The binder covered a surface of a DUF1064 domain-containing protein from Bacillota that ran from the N-terminal loop, across several strands and their adjoining loops, to the C-terminal helix. The structures and rankings here were all predictions, with no measurement of affinity behind them.

Target sequence: MSAEYEQHRYTLLPKFVYNNSTVRAITYLPDFVGDGFVIECKGFATDSWANREKLFKYYLSLNEPDTKFYLVKNKKQVDELINKLKS

Starting binder, a 91-residue minibinder: QILRLVYRHLDRYEKVEEEEEEDDDDEVEEVVMEEAAFEAKKARRSRNREERYEEVFRRLLERIKGFSPASQRRVILPFLMMIRLFILFDQ

Predicted starting complex, target first:
């Protein structure tokens, strides 16, 4: 099992033109990306994270429905994830 | 050795309460964490990476020494979780 740190940037909303102005893309760079899984380590969410999390889950549901997203916020969740991934 | 260090500090910072109405400078915290993650990524490629992780962690602790406990937790906990996952994926 392997994963890449900060190697895969997702475009959640591509840039587009609205009323003759360019709207910048929304992107997300997960902490770890592996085959069939994505891991994000967060101690506390910023204001912008809540929206990116929703957009990323929407992206996965449409584009990568078999990819699992894991958000770990504490020691217990890290331990649980490690046990799951080792099995 | 590094695993003991990681879990000792995870236990310590996990107990710090989150501050829901804190007007902390999230941008500063994010920059500090991004710099630490970059140094840890470099350390991961080092021949003596476990010693290098400890150096990066020690420097991170010094950098955030003036932060509130909640701000320290928001930076330290993700860093330690990242190191633990690096160890998993390097096996």
């Amino acid at each position: 099992m392997s994963a890449e740190y900060e190697q895969h940037r997702y475009t959640l909303l591509p840039k587009f033109v609205y009323n003759n102005s360019t709207v910048r893309a929304i992107t997300y760079l997960p902490d770890f990306v592996g085959d069939g899984f994505v891991i994000e380590c967060k101690g506390f969410a910023t204001d912008s994270w809540a929206n990116r999390e929703k957009l990323f889950k929407y992206y996965l549901s449409l584009n990568e429905p078999d990819t699992k997203f894991y958000l770990v916020k504490n020691k217990k969740q890290v331990d649980e994830l490690i046990n799951k991934l080792k099995s | 050795q590094i695993l003991r260090l990681v879990y000792r500090h995870l236990d310590r910072y996990e107990k710090v309460e989150e501050e829901e109405e804190e007007d902390d400078d999230d941008e500063v915290e994010e920059v500090v964490m991004e710099e630490a993650a970059f140094e840890a990524k470099k350390a991961r490629r080092s021949r003596n990476r476990e010693e290098r992780y400890e150096e990066v962690f020690r420097r991170l602790l010094e950098r955030i020494k003036g932060f509130s406990p909640a701000s320290q937790r928001r930076v330290i906990l993700p860093f330690l979780m990242m190191i633990r996952l690096f160890i998993l994926f390097d096996q």

The binder met this surface mainly with its first and fourth helices. Each mutant was made from the best design so far, the parent sequence, and compared with it. Replacements were carried forward only when a mutant ranked better.

Arg84Lys/Phe89Tyr changed the fourth helix. Binder Arg84 had lain against target Val78 and Ile82, while Phe89 had sat among target Met1, Ala3, Phe32, Phe37, Ile39 and Leu85. The mutant ranked far worse and could not be placed reliably on the target. A hydroxyl in such hydrophobic surroundings may have been costly, though the two replacements could not be separated.

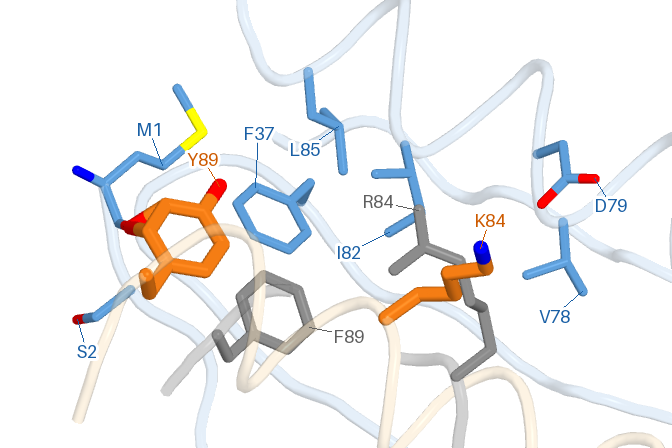
Arg84Lys/Phe89Tyr near target Met1, Phe37, Val78, Ile82 and Leu85, with old side chains gray, new ones orange and target residues blue. Only one of the repeated predictions is pictured each time, with dashes for its possible hydrogen bonds; the description keeps to bonds found in a majority of the models.

Met81Phe altered a binder residue that had fitted among target Cys41, Val72, Lys73, Asn74 and Val78. It ranked far worse, and its position on the target was uncertain. A rigid ring probably could not follow a space that suited the slender, flexible methionine.

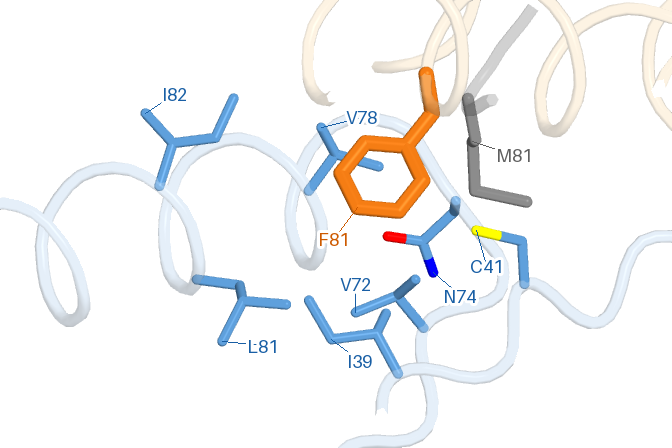
Met81Phe with target Ile39, Cys41, Val72, Asn74 and Val78.

Met81Ser/Leu85Glu changed the same methionine along with binder Leu85, which had touched target Phe32. The pair ranked far worse, with no dependable model of the complex. Both replacements put polar groups against hydrophobic surface, so either could have been responsible.

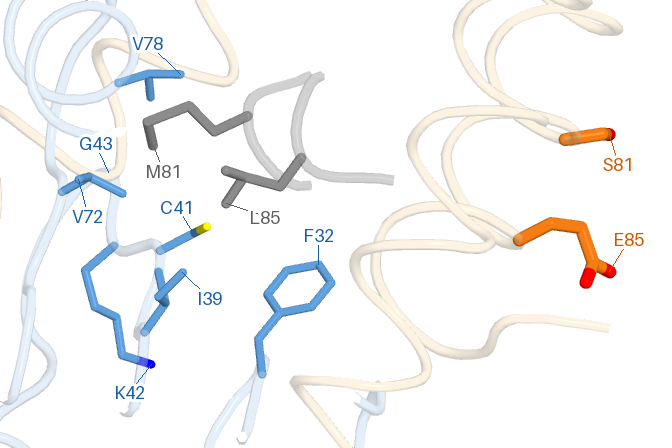
Met81Ser/Leu85Glu laid onto the parent's pose, near target Phe32, Ile39, Cys41 and Val72.

In Leu77Asn/Phe86Leu, binder Leu77 had only grazed target Gly43, Lys73 and Asn74, whereas Phe86 had rested on target Tyr5 and Phe32. This mutant ranked far worse and had no settled placement. Lost aromatic contact was one plausible cause, and asparagine's poor fit to helices another.

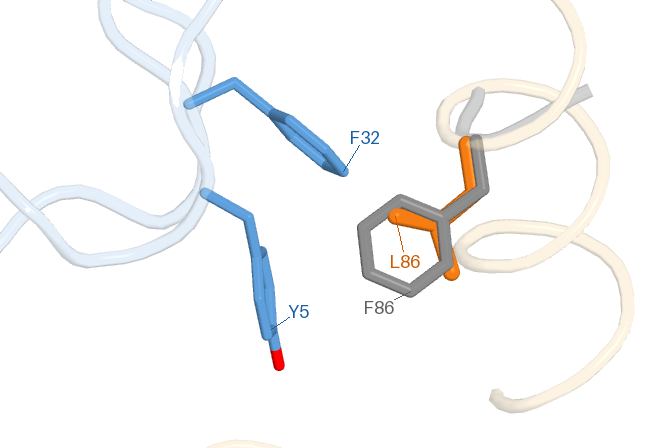
Phe86Leu beside target Tyr5 and Phe32.

Glu14Arg reversed a charge in the first helix, where the glutamate had touched target Asn74 and Lys75 and hydrogen-bonded to the latter's backbone. The ranking was far worse, and the binding mode unclear. Arginine could not accept a hydrogen bond and was probably unwelcome beside the target's lysines.

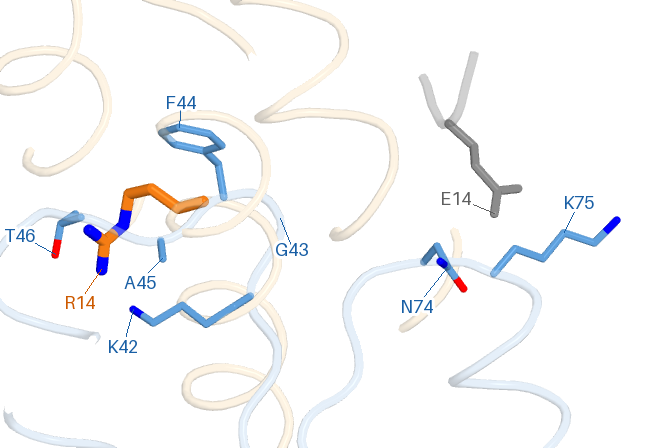
Glu14Arg laid onto the parent's pose, near target Lys42, Phe44, Asn74 and Lys75.

Glu14Arg/Ala37Pro combined that reversal with a change in the second helix, where binder Ala37 had touched target Tyr5. It too ranked far worse, without a trustworthy pose. Proline may have disturbed the helix, but the arginine alone had been enough to give this result.

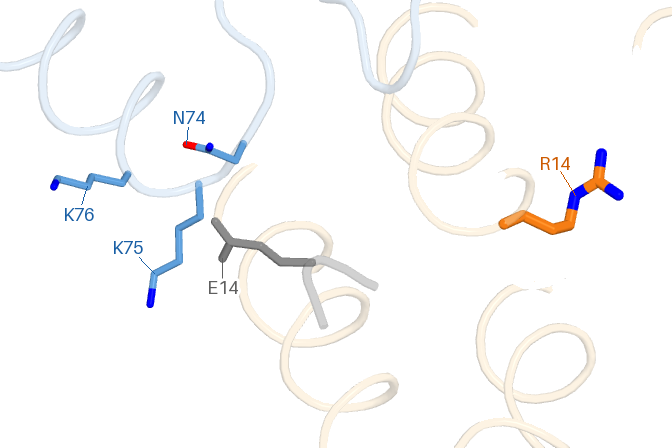
Glu14Arg laid onto the parent's pose, with target Asn74, Lys75 and Lys76.

Ala37Glu/Phe89Asp put acids in place of the alanine next to target Tyr5 and the ring that had contacted target Phe32, Phe37 and Ile39. The mutant ranked worse, and its docking was uncertain. Burying a carboxylate at binder position 89 was likely unfavorable, although Glu37 may have contributed.

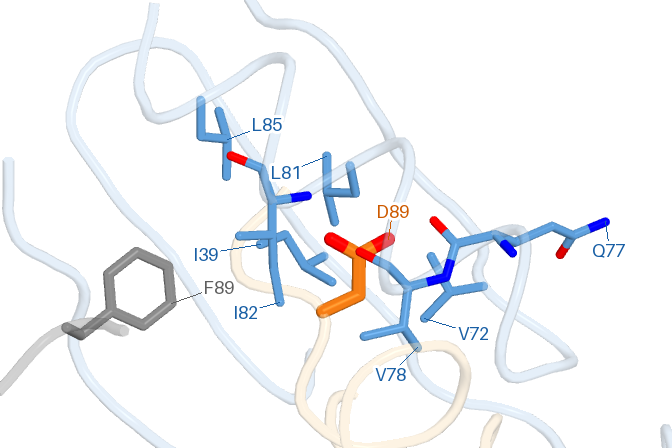
Phe89Asp laid onto the parent's pose, near target Ile39, Val72, Ile82 and Leu85.

Asp26Pro/Arg84Asp changed a binder loop residue that had touched target Thr46, and the arginine that had covered target Val78 and Ile82 close to the like charge of target Lys86. A worse ranking followed, with no reliable placement. Any relief of repulsion was perhaps outweighed by the shorter side chain or the stiffened loop.

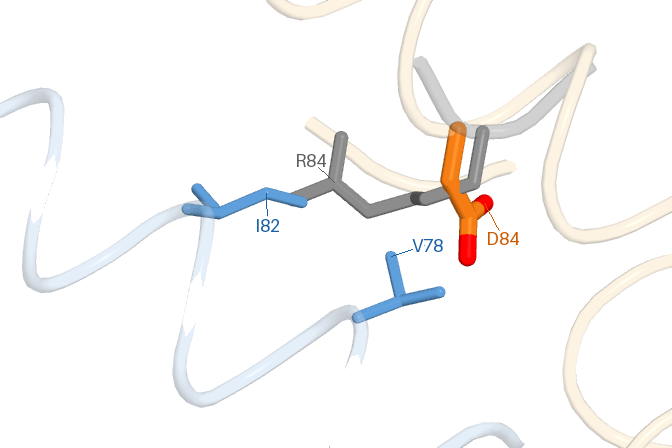
Arg84Asp with target Val78 and Ile82.

Ala37Gln changed only the alanine facing target Tyr5. It ranked worse. The model was too uncertain to supply contacts, but a polar amide may have been a poor partner for the tyrosine ring.

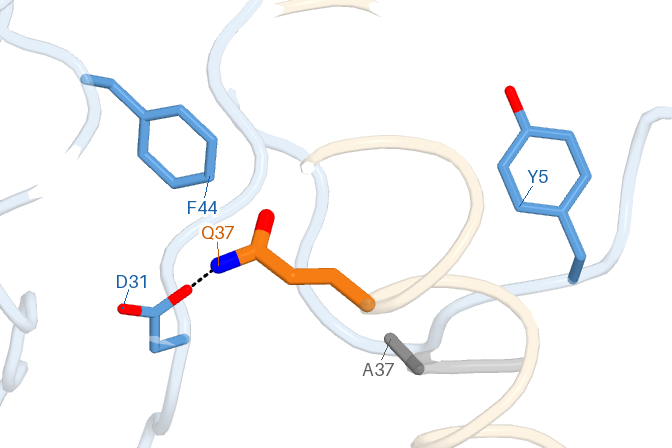
Ala37Gln near target Tyr5, Asp31 and Phe44.

Ala37Met/Leu88Phe replaced that alanine and binder Leu88, which had leaned on target Ile82 and Lys86. The mutant ranked far better and became the parent sequence. Met37 kept the contact with target Tyr5, and Phe88 reached target Leu85 as well as the leucine's partners. Binder Met82 gained target Asp31 and Cys41, while binder Asp11 lay less closely against target Lys75. Broader hydrophobic coverage probably helped, but neither replacement was tested alone.

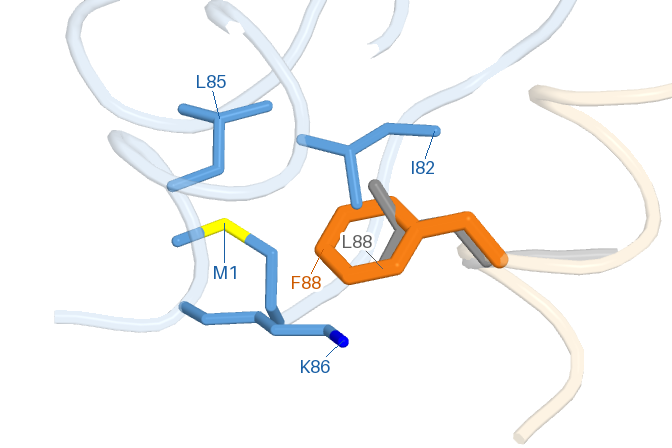
Leu88Phe with target Met1, Ile82, Leu85 and Lys86.

Glu14Val/Leu77Thr removed the glutamate that had met target Asn74 and Lys75, and a leucine that in this parent rested on target Gly43. This combination ranked worse. Val14 lost the backbone hydrogen bond and only brushed its neighbors, and Thr77 merely skimmed target Lys73. Binder Asp11 closed on target Lys75 again, but binder Glu18 and Arg73 left target Phe44. Both new side chains were probably too short.

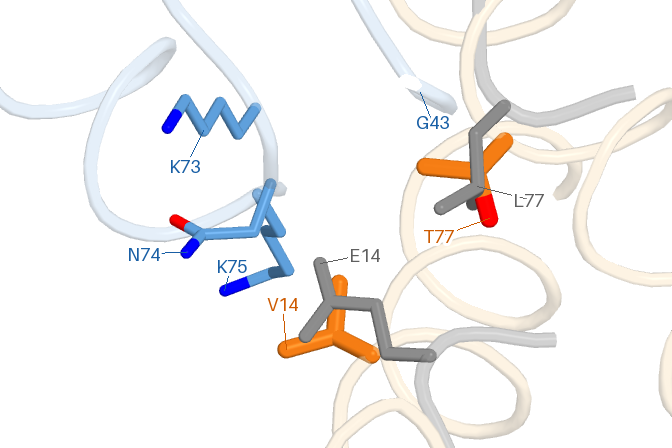
Glu14Val/Leu77Thr near target Gly43, Lys73, Asn74 and Lys75.

Tyr7Phe took the hydroxyl from a binder residue that had lain against target Lys75 and Asp79 and hydrogen-bonded to the aspartate. The result ranked worse. Phe7 touched only Lys75, and that lysine lost its salt bridge with binder Asp11 and its side-chain packing with binder Glu14. The hydroxyl seemed to help hold the first helix in place.

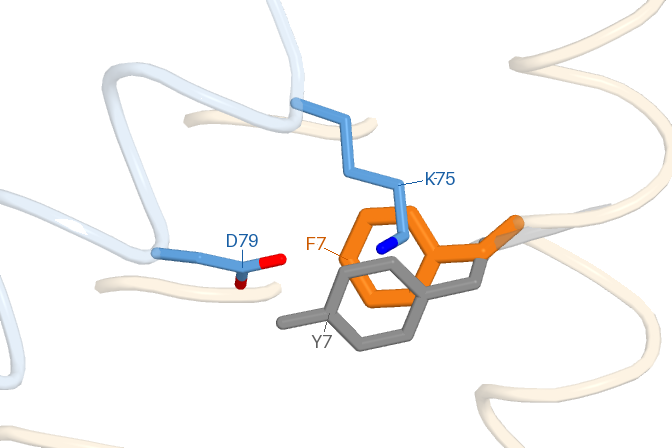
Tyr7Phe with target Lys75 and Asp79.

Met81Ala/Phe86Leu shrank the methionine lodged among target Cys41, Val72 and Val78, and the ring on target Tyr5 and Phe32. It ranked far worse. Leu86 kept both partners, but Ala81 retained only Val78. Contacts also shifted elsewhere, with binder Lys41 taking over from Met37 at target Tyr5. The space vacated at position 81 was the likelier cause, though it was not isolated.

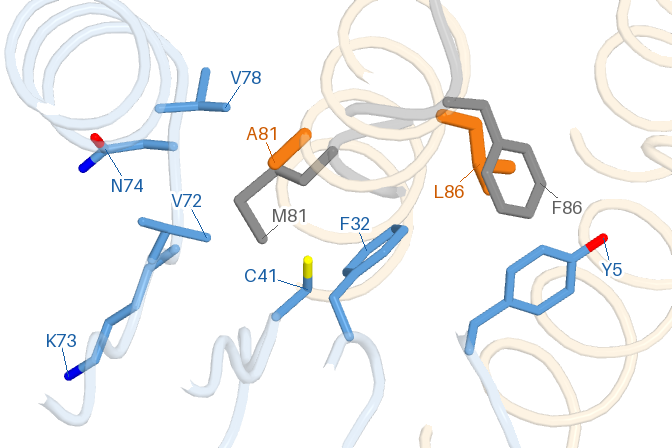
Met81Ala/Phe86Leu with target Tyr5, Phe32, Cys41, Val72 and Val78.

Arg74Tyr replaced a binder arginine that had lain against target Phe44. The mutant ranked far worse, and no convincing pose emerged. A cation–π interaction may have been lost, but that contact alone did not readily explain so large a drop.

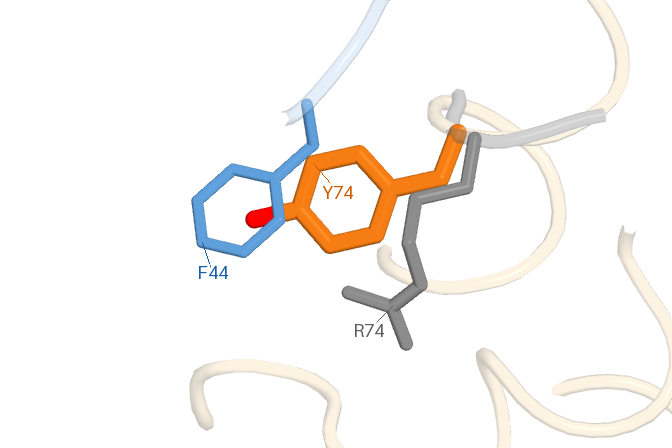
Arg74Tyr beside target Phe44.

Met82Lys put a charge on a binder residue that had touched target Tyr5, Asp31, Phe32 and Cys41. It ranked better and was carried forward as the parent sequence. Lys82 kept those contacts and added a salt bridge to Asp31 and a hydrogen bond to Tyr5. Its carbon chain apparently stood in for methionine while its amine found polar partners. Elsewhere, binder Lys41 reached target Tyr5, and Asp11 replaced Glu14 in packing against target Lys75.

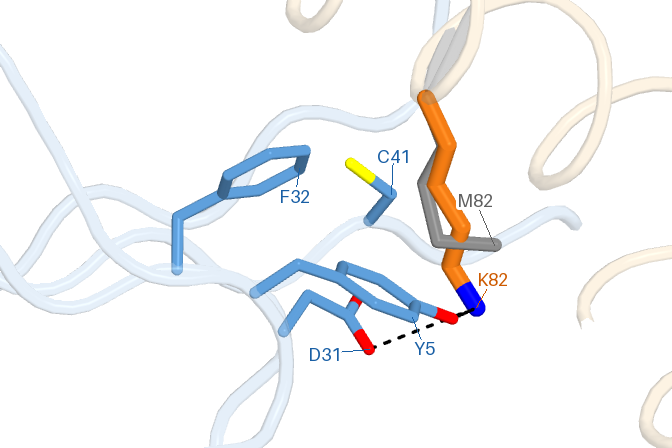
Met82Lys with target Tyr5, Asp31, Phe32 and Cys41.

Asp11Glu/Phe89Tyr lengthened the acid that had paired with target Lys75 and modified the ring seated between the target's N-terminus and its Phe32, Phe37, Ile39 and Leu85. The pair ranked worse. Glu11 still touched the lysine but formed no salt bridge, and Tyr89 kept only target Met1, Ser2 and Ala3. Binder Lys82 also lost its hydrogen bond to target Tyr5. The hydroxyl probably kept the ring out of the pocket, though either replacement could have lowered the ranking.

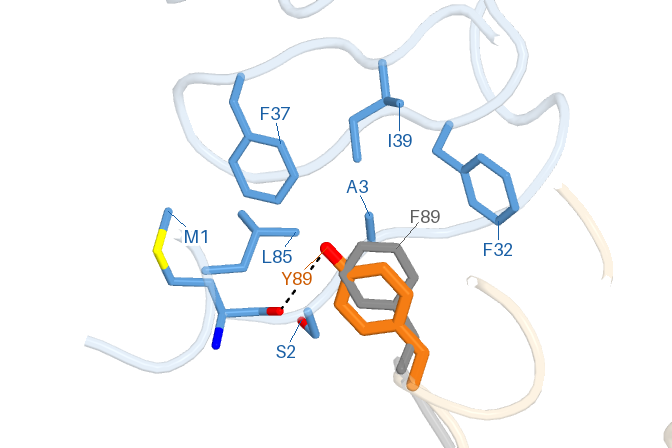
Phe89Tyr with target Met1, Ser2, Ala3, Phe32, Phe37, Ile39 and Leu85.

Tyr7Phe was made again in the Lys82 parent, where the tyrosine still touched target Lys75 and hydrogen-bonded to target Asp79. Here too it ranked worse. The contact with Asp79 disappeared, as did binder Asp11's salt bridge to Lys75, supporting the idea that these interactions reinforced each other.

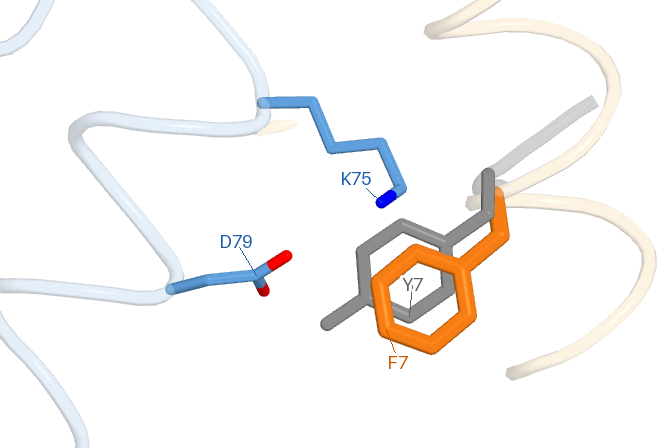
Tyr7Phe beside target Lys75 and Asp79.

Arg84Ala shortened the binder side chain that had stretched over target Val78 and Ile82. This mutant ranked worse. Alanine scarcely reached either residue, and binder Arg73 and Leu77 came away from target Phe44 and Gly43, respectively. The arginine's long stem had probably served as hydrophobic cover.

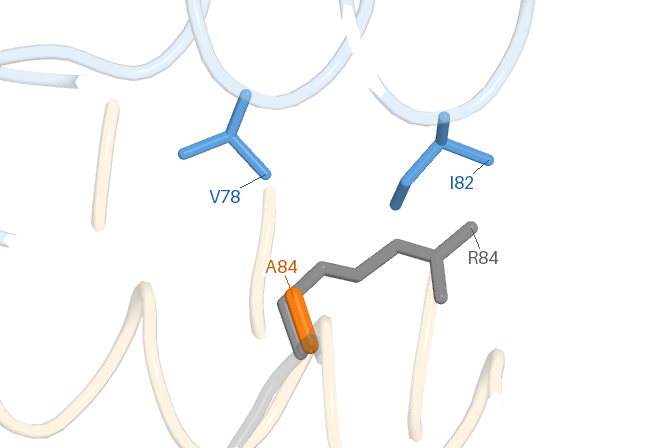
Arg84Ala with target Val78 and Ile82.

Tyr7Phe/Pro78Asn changed the tyrosine bonded to target Asp79 and a proline that had nestled against target Cys41, Lys42 and Gly43. Together they ranked far worse. Phe7 kept only target Lys75, and Asn78 made glancing contact with Cys41 and Gly43. Binder Arg84 gained a salt bridge to Asp79, but binder Arg73 and Lys82 lost their hydrogen bonds to the target. Because Tyr7Phe alone had cost less, the compact proline ring probably mattered too.

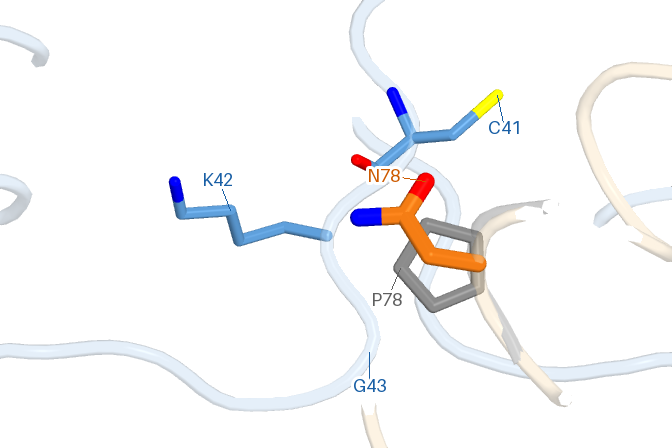
Pro78Asn with target Cys41, Lys42 and Gly43.

The best design overall carried Ala37Met/Met82Lys/Leu88Phe. It ranked far better than the starting binder, and its interface was predicted with confidence.

Its sequence was: QILRLVYRHLDRYEKVEEEEEEDDDDEVEEVVMEEAMFEAKKARRSRNREERYEEVFRRLLERIKGFSPASQRRVILPFLMKIRLFIFFDQ

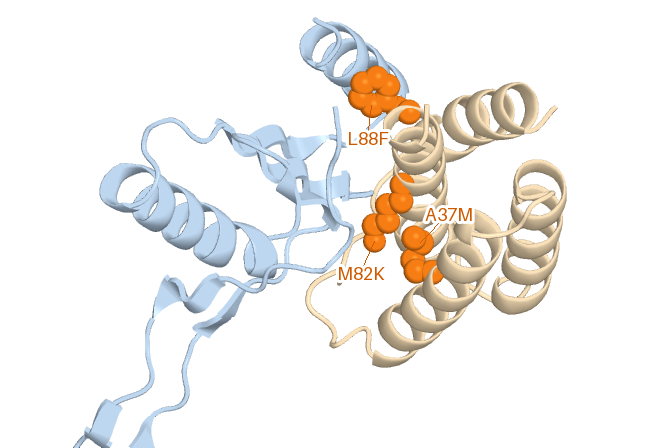
The whole final complex, with the target pale blue, the binder pale orange and side chains that differ from the start as orange spheres.

The predictions favored a hydrophobic core on the binder's fourth helix: compact Pro78 against target Cys41 to Gly43, flexible Met81 between target Cys41, Val72 and Val78, and Phe89 among target Phe32, Phe37 and Ile39. Binder Leu85 and Phe86 completed the cover of target Phe32. Nonpolar Met37 at target Tyr5 and Phe88 at the end of the target's helix were favored as a pair.

Around this core, the models preferred binder side chains that combined packing with polarity or charge: Lys82 for target Asp31 and Tyr5, Arg74 for target Phe44, and long Arg84 over target Val78 and Ile82. On the first helix, they favored Tyr7's hydroxyl for target Asp79, with acidic Asp11 and Glu14 around target Lys75. They argued against a ring or a small residue at binder position 81, a positive charge at 14, glutamine at 37, and tyrosine at 74. Polar groups at 78, 85 and 89 also looked unfavorable, although these were seen only alongside other replacements.